# Side-chain substitutions in a minibinder against a polymorphic toxin domain

The target is a polymorphic toxin type 43 domain-containing protein from Burkholderiaceae.

Target sequence: MKNYYPSGGGVEFVYDPTTSTFAVGAPKAGLFDGSPHQKLVQSIGAKDGNVVGGTFSRAPDGSIITTENSGHYGQNWTPQIEKQFQEWLSKRVGVTVNHQRWGSR

Starting minibinder sequence: QKFFLRRLARYIPKELPVKPELDKDGLKSLTIEVSTSEAFNLVLAMSEILPPNYAIIFKDIDKDTLRIIFKRLEPQ

Computed backbone of the complex, before any changes:
């Protein structure tokens, strides 16, 4: 039986809309201090206040599902950033990106 | 690692220049610039085979060109 999802729970990502920079990675626990999202932000040299974070995975139909599940960076999402991110990513991956909002926003 | 890069190379045009940065511990970073229309295969492949000590960074450098950086994450 094949798994539809690459990592079973998604891959951490960060996105800086001010520089149109997207980063993914799964820093191994125990090798890094700080959260995976914080390490990704450091890797692109971004300011915390400019960055949104979440996870992404593949749906069974091949589309991308993105979330806002990030402790430090999930609260920075706005409708404007969501639209910019969804358009930016879908153009580059060539499939639909379905973004799932977190919480009350 | 070798298998990650070999699998990934199927999606990168062979004539594409790459500029690796190495140190005593191996590959520190690798930078590739591709047309935006060719990037989607790389994103899909990377989501399935991403090594745990690396980040992959995608950045526009102009309207038609995407810079992709494979970067080793350093412990703190």
């Amino acid at each position: 039986m094949k798994n539809y999802y690459p990592s079973g729970g998604g891959v951490e990502f960060v996105y800086d809309p001010t520089t149109s920079t997207f980063a993914v990675g799964a820093p191994k626990a125990g090798l890094f201090d700080g959260s995976p999202h914080q390490k990704l932000v450091q890797s692109i040299g971004a300011k915390d206040g400019n960055v949104v974070g979440g996870t992404f995975s593949r749906a069974p139909d091949g589309s991308i599902i993105t979330t806002e599940n990030s402790g430090h960076y999930g609260q920075n999402w706005t409708p404007q950033i969501e639209k910019q991110f969804q358009e930016w990513l879908s153009k580059r991956v060539g499939v639909t990106v379905n973004h799932q909002r977190w919480g009350s926003r | 690692q070798k298998f990650f890069l070999r699998r990934l190379a199927r999606y990168i045009p062979k004539e594409l220049p790459v500029k690796p940065e190495l140190d005593k511990d191996g590959l520190k970073s690798l930078t590739i610039e591709v047309s935006t229309s060719e990037a989607f295969n790389l994103v899909l492949a990377m989501s399935e085979i991403l090594p745990p000590n690396y980040a992959i960074i995608f950045k526009d450098i102009d309207k038609d060109t995407l810079r992709i950086i494979f970067k080793r994450l350093e412990p703190q």

All structures and outcomes here are computed predictions, and none has been confirmed by experiment.

## 1. Positions 66 and 74

The first mutant has serine in place of the binder's Leu66 and proline in place of Glu74. Predicted affinity is about the same, so the starting design remains the baseline, the best design so far. Leu66, on strand 4, only grazes target Trp88 and Arg92, so serine gives up little. The loop residue Glu74 makes a backbone hydrogen bond to target Lys39, which disappears with proline at no evident net cost.

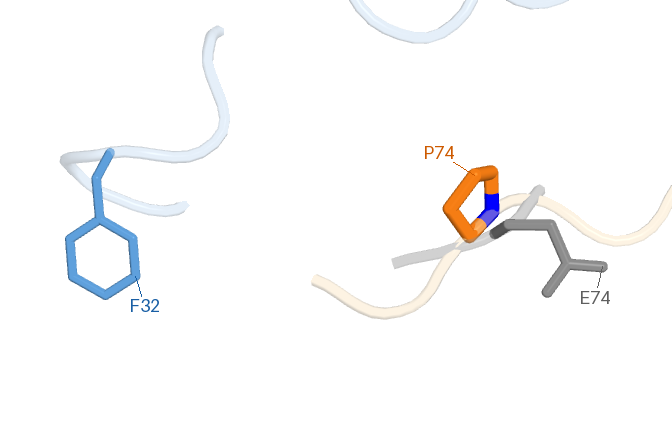
Proline in place of Glu74 near target Phe32, with the old side chain gray, the new one orange and the target blue. Dashes in these pictures mark polar contacts in a single prediction; some don't hold up in repeat predictions, and the text doesn't count them.

## 2. Positions 40 and 55

With glutamine in place of Phe40 and leucine in place of Ala55, the mutant is level with the baseline by the score and is not kept. On helix 2, Gln40 preserves the backbone hydrogen bond with target Arg92 and the packing on Val93, and adds a bond to the backbone of Lys91. On strand 3, the larger Leu55 reaches target Leu40 and Ser43. Binder Lys71 and Glu74 lose their hydrogen bonds, so gains and losses may cancel.

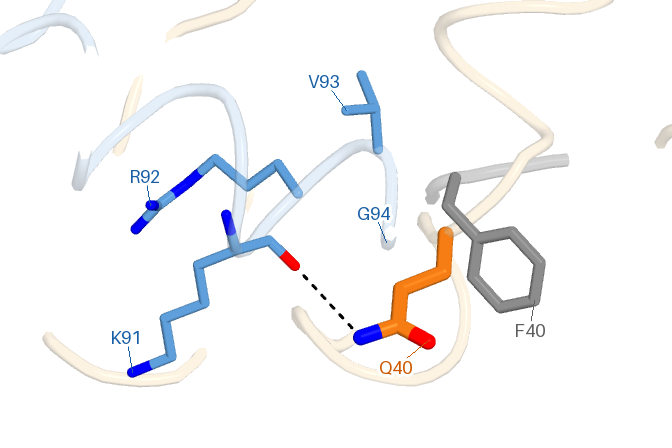
Glutamine in place of Phe40, with target Lys91, Arg92, Val93 and Gly94.

## 3. Positions 47, 55 and 60

This mutant puts aspartate in place of Ser47, lysine in place of Ala55 and glycine in place of Asp60. It is far less likely to bind, by the model, and is dropped. No reliable bound arrangement emerges, so only the old contacts offer clues. Glycine cannot supply Asp60's hydrogen bond to target Trp88 or its salt bridge with Arg92. The other substitutions would bring charges near the target's nonpolar Phe56, Val24 and Leu40, where shedding water is costly. Any of the three could be responsible.

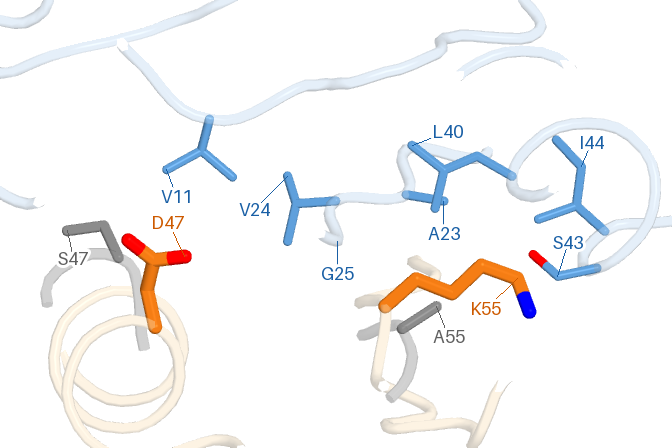
Aspartate in place of Ser47 and lysine in place of Ala55, laid onto the earlier pose near target Val11, Val24 and Leu40.

## 4. Positions 42 and 58

Isoleucine in place of Leu42 and leucine in place of Phe58 leave predicted affinity essentially unchanged, and the baseline stands. Binder position 42 has no lasting target contact in either form. On strand 3, Leu58 keeps both the packing and the backbone hydrogen bond with target Phe22, suggesting that this strand pairing needs no aromatic ring from the binder.

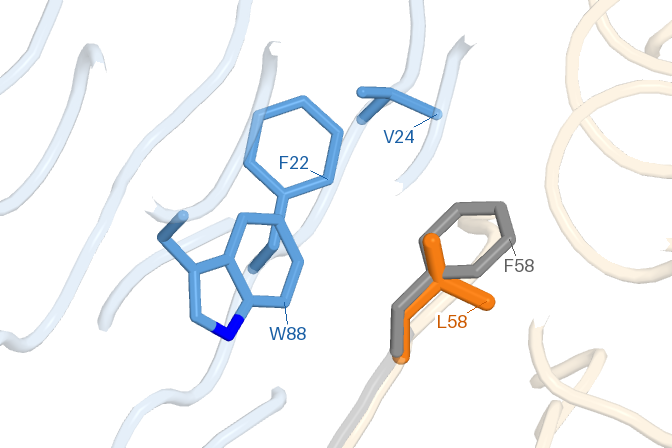
Leucine in place of Phe58, beside target Phe22, Val24 and Trp88.

## 5. Positions 58 and 66

Next come valine in place of Phe58 and methionine in place of Leu66. Predicted affinity increases, and this mutant becomes the baseline. Valine, a good strand former, keeps the pairing with target Phe22. The long, flexible Met66 packs against target Trp88 and Arg92, which leucine only brushes. Binder Phe40 also gains target Phe22, Trp88 and Leu89, though it does so in mutant 1 without benefit. The methionine contact is a plausible cause, but the two substitutions cannot be separated.

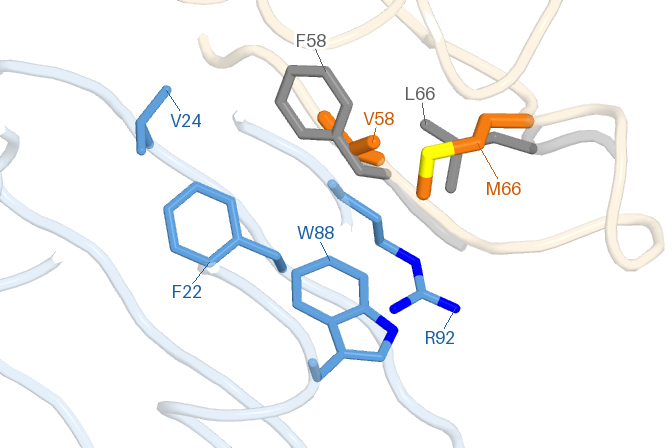
Valine in place of Phe58 and methionine in place of Leu66, with target Phe22, Val24, Trp88 and Arg92.

## 6. Positions 58, 66 and 71

A mutant with phenylalanine in place of Val58, proline in place of Met66 and leucine in place of Lys71 is inferior by the score and is set aside. Phe58 reaches target Trp88 and Arg92, but Pro66 lets go of both, and proline's missing backbone NH may disturb strand 4. Leu71 cannot make lysine's hydrogen bond to the backbone of target Ser43. The restored ring apparently fails to compensate.

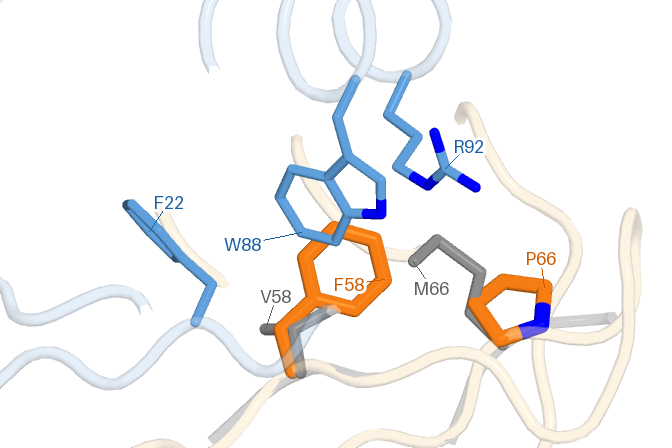
Phenylalanine in place of Val58 and proline in place of Met66, with target Phe22, Trp88 and Arg92.

## 7. Positions 36 and 57

With tryptophan in place of Thr36 and glutamine in place of Ile57, predicted affinity decreases and the baseline holds. Trp36, on helix 2, adds packing against target Lys91 and Arg92. Ile57, on strand 3, rests on the target's helical Ser43 and Ile44, while glutamine keeps Ile44 and hydrogen-bonds to the Ser43 backbone. Binder Lys59 loses target Thr21. A compact nonpolar residue may suit position 57 better, although the bulky tryptophan could also be at fault.

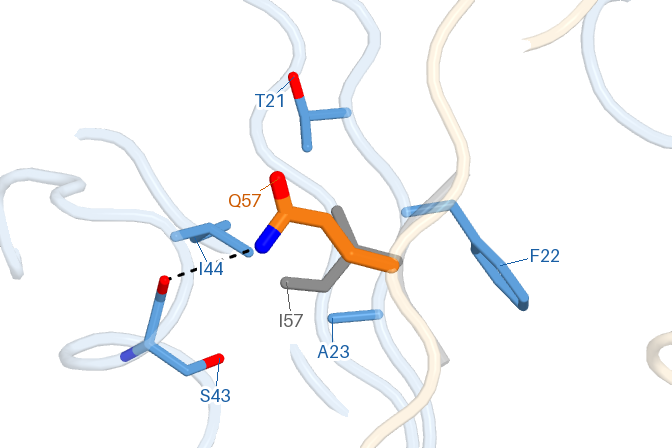
Glutamine in place of Ile57, near target Thr21, Ser43 and Ile44.

## 8. Positions 44 and 57

Isoleucine in place of Leu44 and tyrosine in place of Ile57 make the design less likely to bind, by the model, and neither is carried forward. On helix 2, Leu44 contacts target Phe56, Arg58 and Ile64, whereas isoleucine retains only Arg58. Tyr57 adds target Ala23 and a hydrogen bond to Ser43, but binder Lys71 loses its own bond to that serine, and Lys59 leaves target Thr21. The ring may gain its contacts at its neighbors' expense.

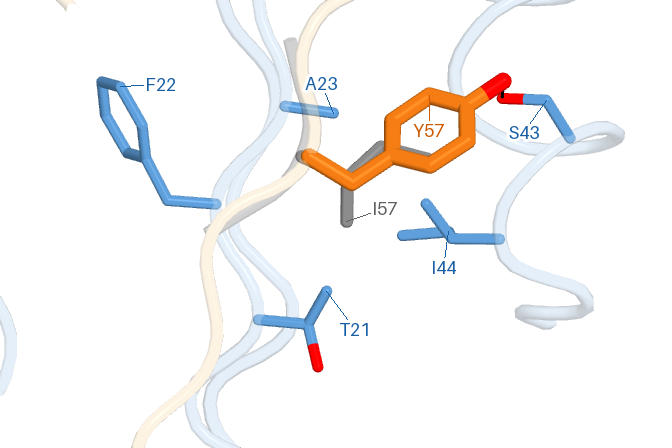
Tyrosine in place of Ile57, near target Thr21, Ala23, Ser43 and Ile44.

## 9. Positions 44 and 73

Here the binder has proline in place of Leu44 and asparagine in place of Leu73. Predicted affinity decreases sharply, and the mutant is discarded. Pro44 touches target Tyr4 and Phe56 but loses Arg58 and Ile64, and proline probably strains helix 2. The loop residue Leu73 packs against target Pro27 and Phe32, and asparagine trades that nonpolar contact for a hydrogen bond to Ser43. Binder Glu74 also loses its bond to target Lys39.

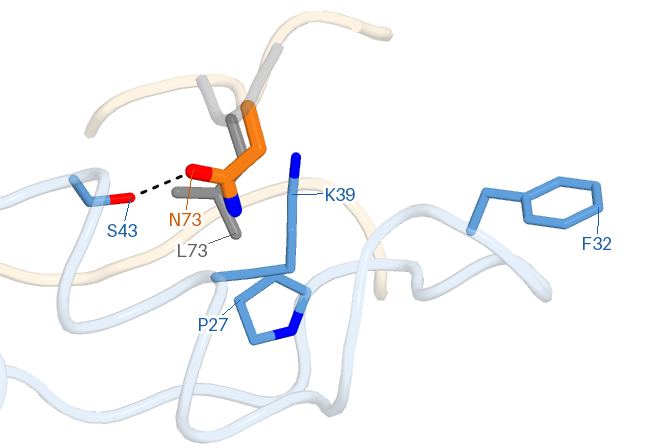
Asparagine in place of Leu73, with target Pro27, Phe32, Lys39 and Ser43.

## 10. Positions 36 and 73

Asparagine in place of Leu73 returns, now with alanine in place of Thr36. The mutant is inferior by the score, so the baseline stays. Position 36 only skims target Arg92 either way, while Asn73 again gives up the packing on target Pro27 and Phe32. A polar residue at this nonpolar patch is the likelier cause, and the steeper fall of mutant 9 suggests an added cost from its proline.

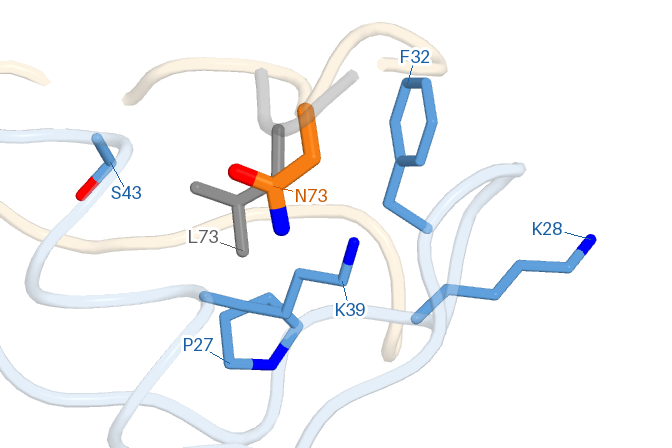
Asparagine in place of Leu73, near target Pro27, Lys28, Phe32 and Ser43.

## 11. Positions 44 and 52

With tyrosine in place of Leu44 and glutamine in place of Pro52, the design is about as likely to bind, by the model, and is not adopted. Tyr44 keeps target Phe56, Arg58 and Ile64 and extends to Val93. In a binder loop, Gln52 firms up a glancing contact with target Lys28. There seems to be room for a ring at position 44, but the extra contacts bring no net gain.

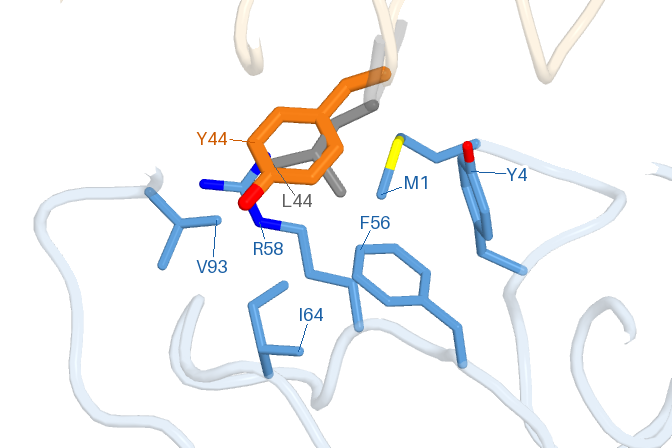
Tyrosine in place of Leu44, among target Phe56, Arg58, Ile64 and Val93.

## 12. Positions 44, 47 and 59

This mutant combines isoleucine in place of Leu44, isoleucine in place of Ser47 and arginine in place of Lys59. It is superior by the score and becomes the baseline. The small, polar Ser47 of helix 2 hardly reaches target Val11, whereas isoleucine packs against Val11, Val24 and Phe56 on the target's strands. Ile44 keeps only target Phe56, Arg59 rests on target Thr21 as lysine does, and binder Gln76 picks up target Asp33 and Gln42. Covering the nonpolar patch from position 47 is the most plausible explanation, though it is not tested alone.

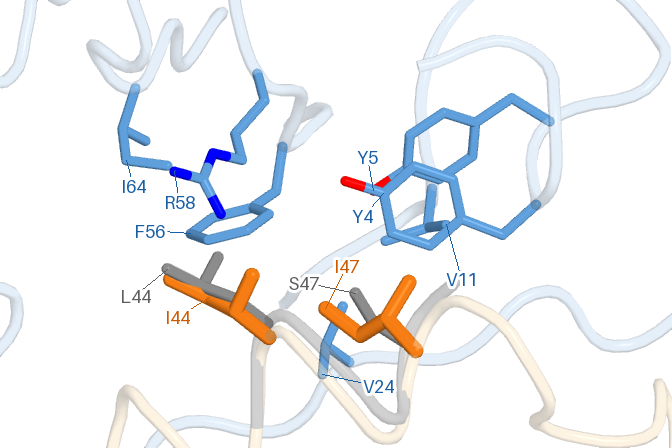
Isoleucine in place of both Leu44 and Ser47, with target Tyr4, Val11, Val24 and Phe56.

## 13. Positions 37 and 73

Predicted affinity holds steady with lysine in place of Ser37 and alanine in place of Leu73, and the baseline is unchanged. Position 37, on helix 2, has no stable target contact. Ala73 keeps target Pro27 but loses Phe32 and Lys39. Set beside the asparagine mutants, this suggests that nonpolar character matters more than size at position 73, unless Lys37 masks a loss.

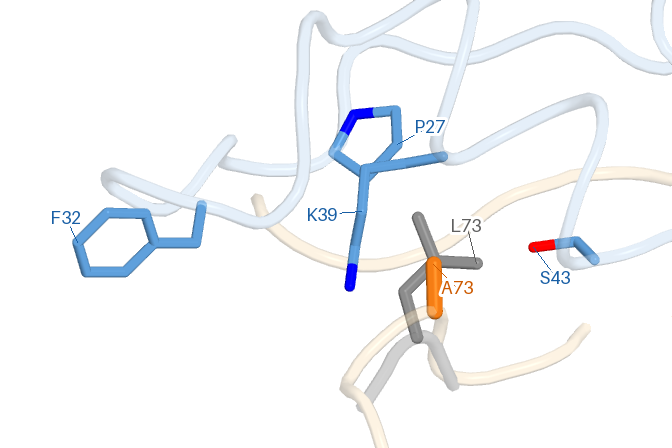
Alanine in place of Leu73, with target Pro27, Phe32, Lys39 and Ser43.

## 14. Positions 73 and 75

Methionine in place of Leu73 and asparagine in place of Pro75 give a mutant that is comparable by the score and is not retained. Met73 reproduces leucine's packing on target Pro27, Phe32 and Lys39. Asn75 engages more closely than proline, touching target Phe32 and hydrogen-bonding to the backbone of Asp33. Binder Gln76, however, loses target Asp33 and Gln42, so the tail seems to exchange one set of contacts for another.

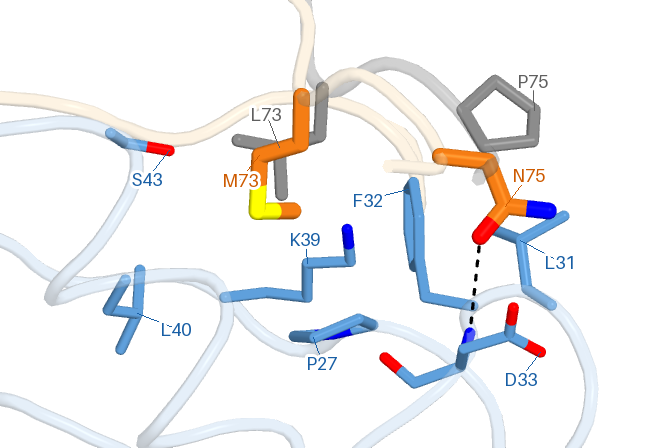
Methionine in place of Leu73 and asparagine in place of Pro75, near target Pro27, Phe32, Asp33 and Lys39.

## 15. Positions 4 and 37

With leucine in place of Phe4 and lysine in place of Ser37, the design is more likely to bind, by the model, and both substitutions enter the baseline. Neither position 4, on helix 1, nor position 37 has a persistent target contact before or after. Elsewhere, binder Leu50 gains target Gly25 and Gln76 loses its bond to target Gln42. These contacts do not explain the improvement.

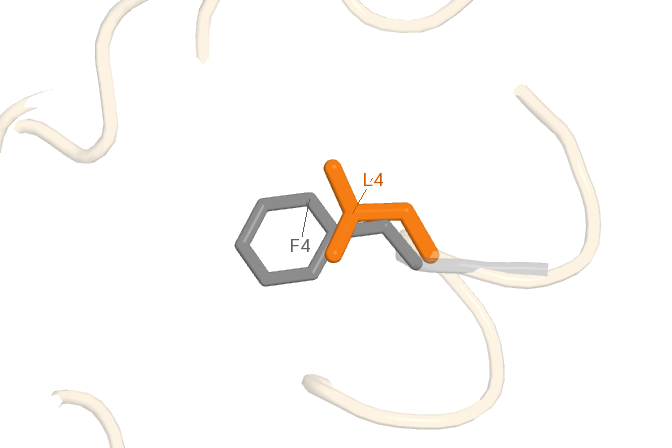
Leucine in place of Phe4, with no target residue close enough to draw.

## 16. Positions 47 and 58

The next mutant carries phenylalanine in place of Ile47 and glutamine in place of Val58. It is far inferior by the score and is rejected. Phe47 keeps target Val11 and Val24 and adds Gly25, but loses Tyr4 and Phe56. Gln58 maintains the backbone pairing with target Phe22, yet brings a polar amide against that ring. Binder Phe40 also loses target Phe22, Trp88 and Arg92. Excess bulk, misplaced polarity or both may unsettle the hydrophobic center of the interface.

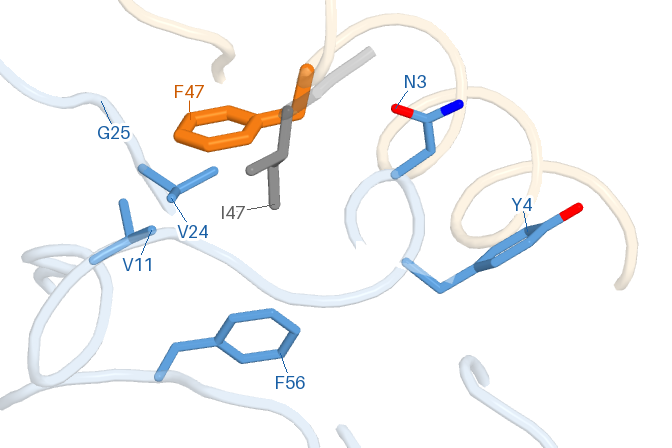
Phenylalanine in place of Ile47, among target Tyr4, Val11, Val24, Gly25 and Phe56.

## 17. Positions 52 and 57

Given alanine in place of Pro52 and tyrosine in place of Ile57, predicted affinity decreases and the baseline remains. Position 52 only grazes the target loop around Pro27 in either form. As in mutant 8, Tyr57 gains target Ala23 and a hydrogen bond to Ser43, while binder Lys71 loses its bond to that serine's backbone. The same pattern with a different partner substitution points toward tyrosine as the liability.

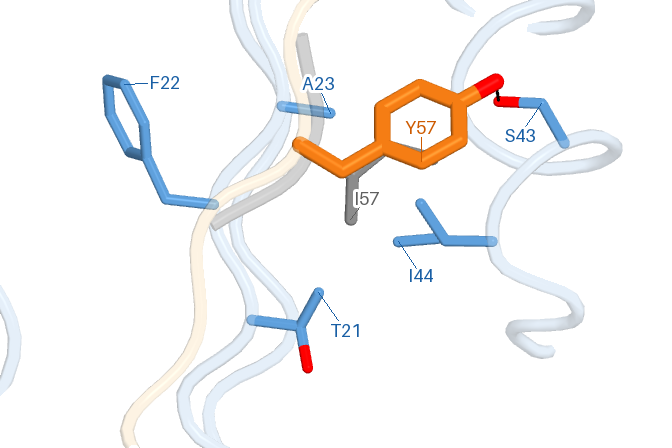
Tyrosine in place of Ile57, beside target Ala23, Ser43 and Ile44.

## 18. Positions 36 and 47

Asparagine in place of Thr36 and serine in place of Ile47 leave the design less likely to bind, by the model, and are not kept. Position 36 stays at the margin of target Arg92. Serine gives up all of isoleucine's packing on target Tyr4, Val11, Val24 and Phe56. This reversal supports the inference from mutant 12 that filling the nonpolar patch matters.

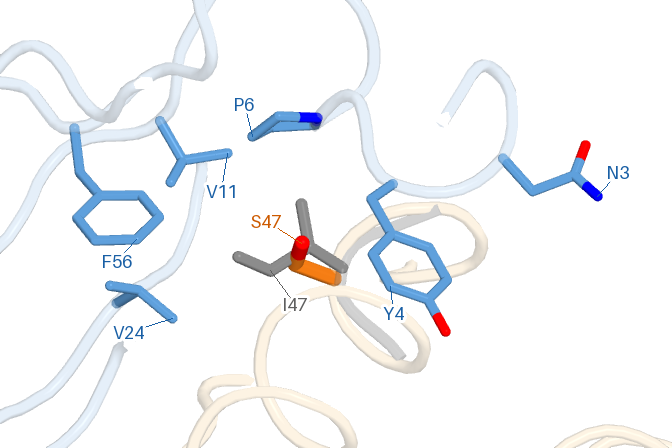
Serine in place of Ile47, with target Tyr4, Val11, Val24 and Phe56.

## 19. Positions 40 and 73

With tryptophan in place of Phe40 and tyrosine in place of Leu73, the mutant is inferior by the score, and the baseline is retained. Trp40 keeps target Phe22, Leu89, Arg92 and Val93 but exchanges Trp88 for Phe56. Tyr73 keeps leucine's contacts and adds target Leu40. The larger rings may fit less comfortably, but the contacts do not show which substitution is responsible.

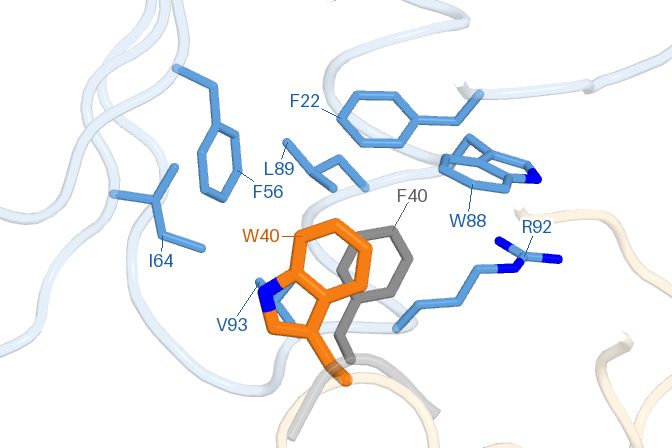
Tryptophan in place of Phe40, among target Phe22, Phe56, Trp88, Leu89, Arg92 and Val93.

## The resulting design and what the target wants

The best design is mutant 15, whose predicted affinity is far above that of the start and whose interface is modelled with confidence. It carries Val58 and Met66 from mutant 5, Ile44, Ile47 and Arg59 from mutant 12, and its own Leu4 and Lys37.

Final sequence: QKFLLRRLARYIPKELPVKPELDKDGLKSLTIEVSTKEAFNLVIAMIEILPPNYAIIVRDIDKDTMRIIFKRLEPQ

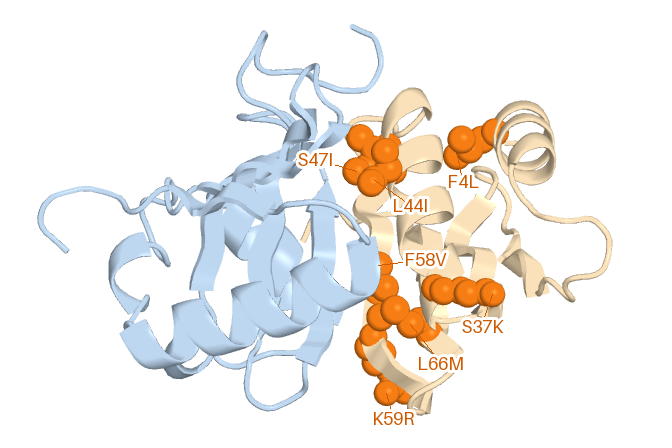
The whole final complex, with the target pale blue, the binder pale orange and the side chains that differ from the start as orange spheres.

The predictions favor a binder that pairs a strand with the target and surrounds it with well-fitted nonpolar side chains. Binder Ile56 and Val58 make the backbone hydrogen bonds, to target Val24 and Phe22. From helix 2, Phe40 lies against target Phe22 and the helix bearing Trp88 and Arg92, while a branched aliphatic residue at position 47 covers target Tyr4, Val11, Val24 and Phe56. Isoleucine is favored at binder position 57, as is the pairing of valine at 58 with methionine at 66.

Other binder positions appear more permissive: 44 accepts leucine, isoleucine or tyrosine, and 73 accepts leucine, methionine or alanine. The favored designs also keep two polar links, from Asp60 to target Trp88 and Arg92, and from Lys71 to the backbone of target Ser43.

Because every mutant combines substitutions, the cautions are inferences. The predictions disfavor charges at binder positions 47 and 55, polar amides at 57, 58 and 73, proline within helix 2 or strand 4, and larger rings at 40, 47 and 57. Above all, they favor side chains sized to the target's nonpolar patches over those that simply add contacts.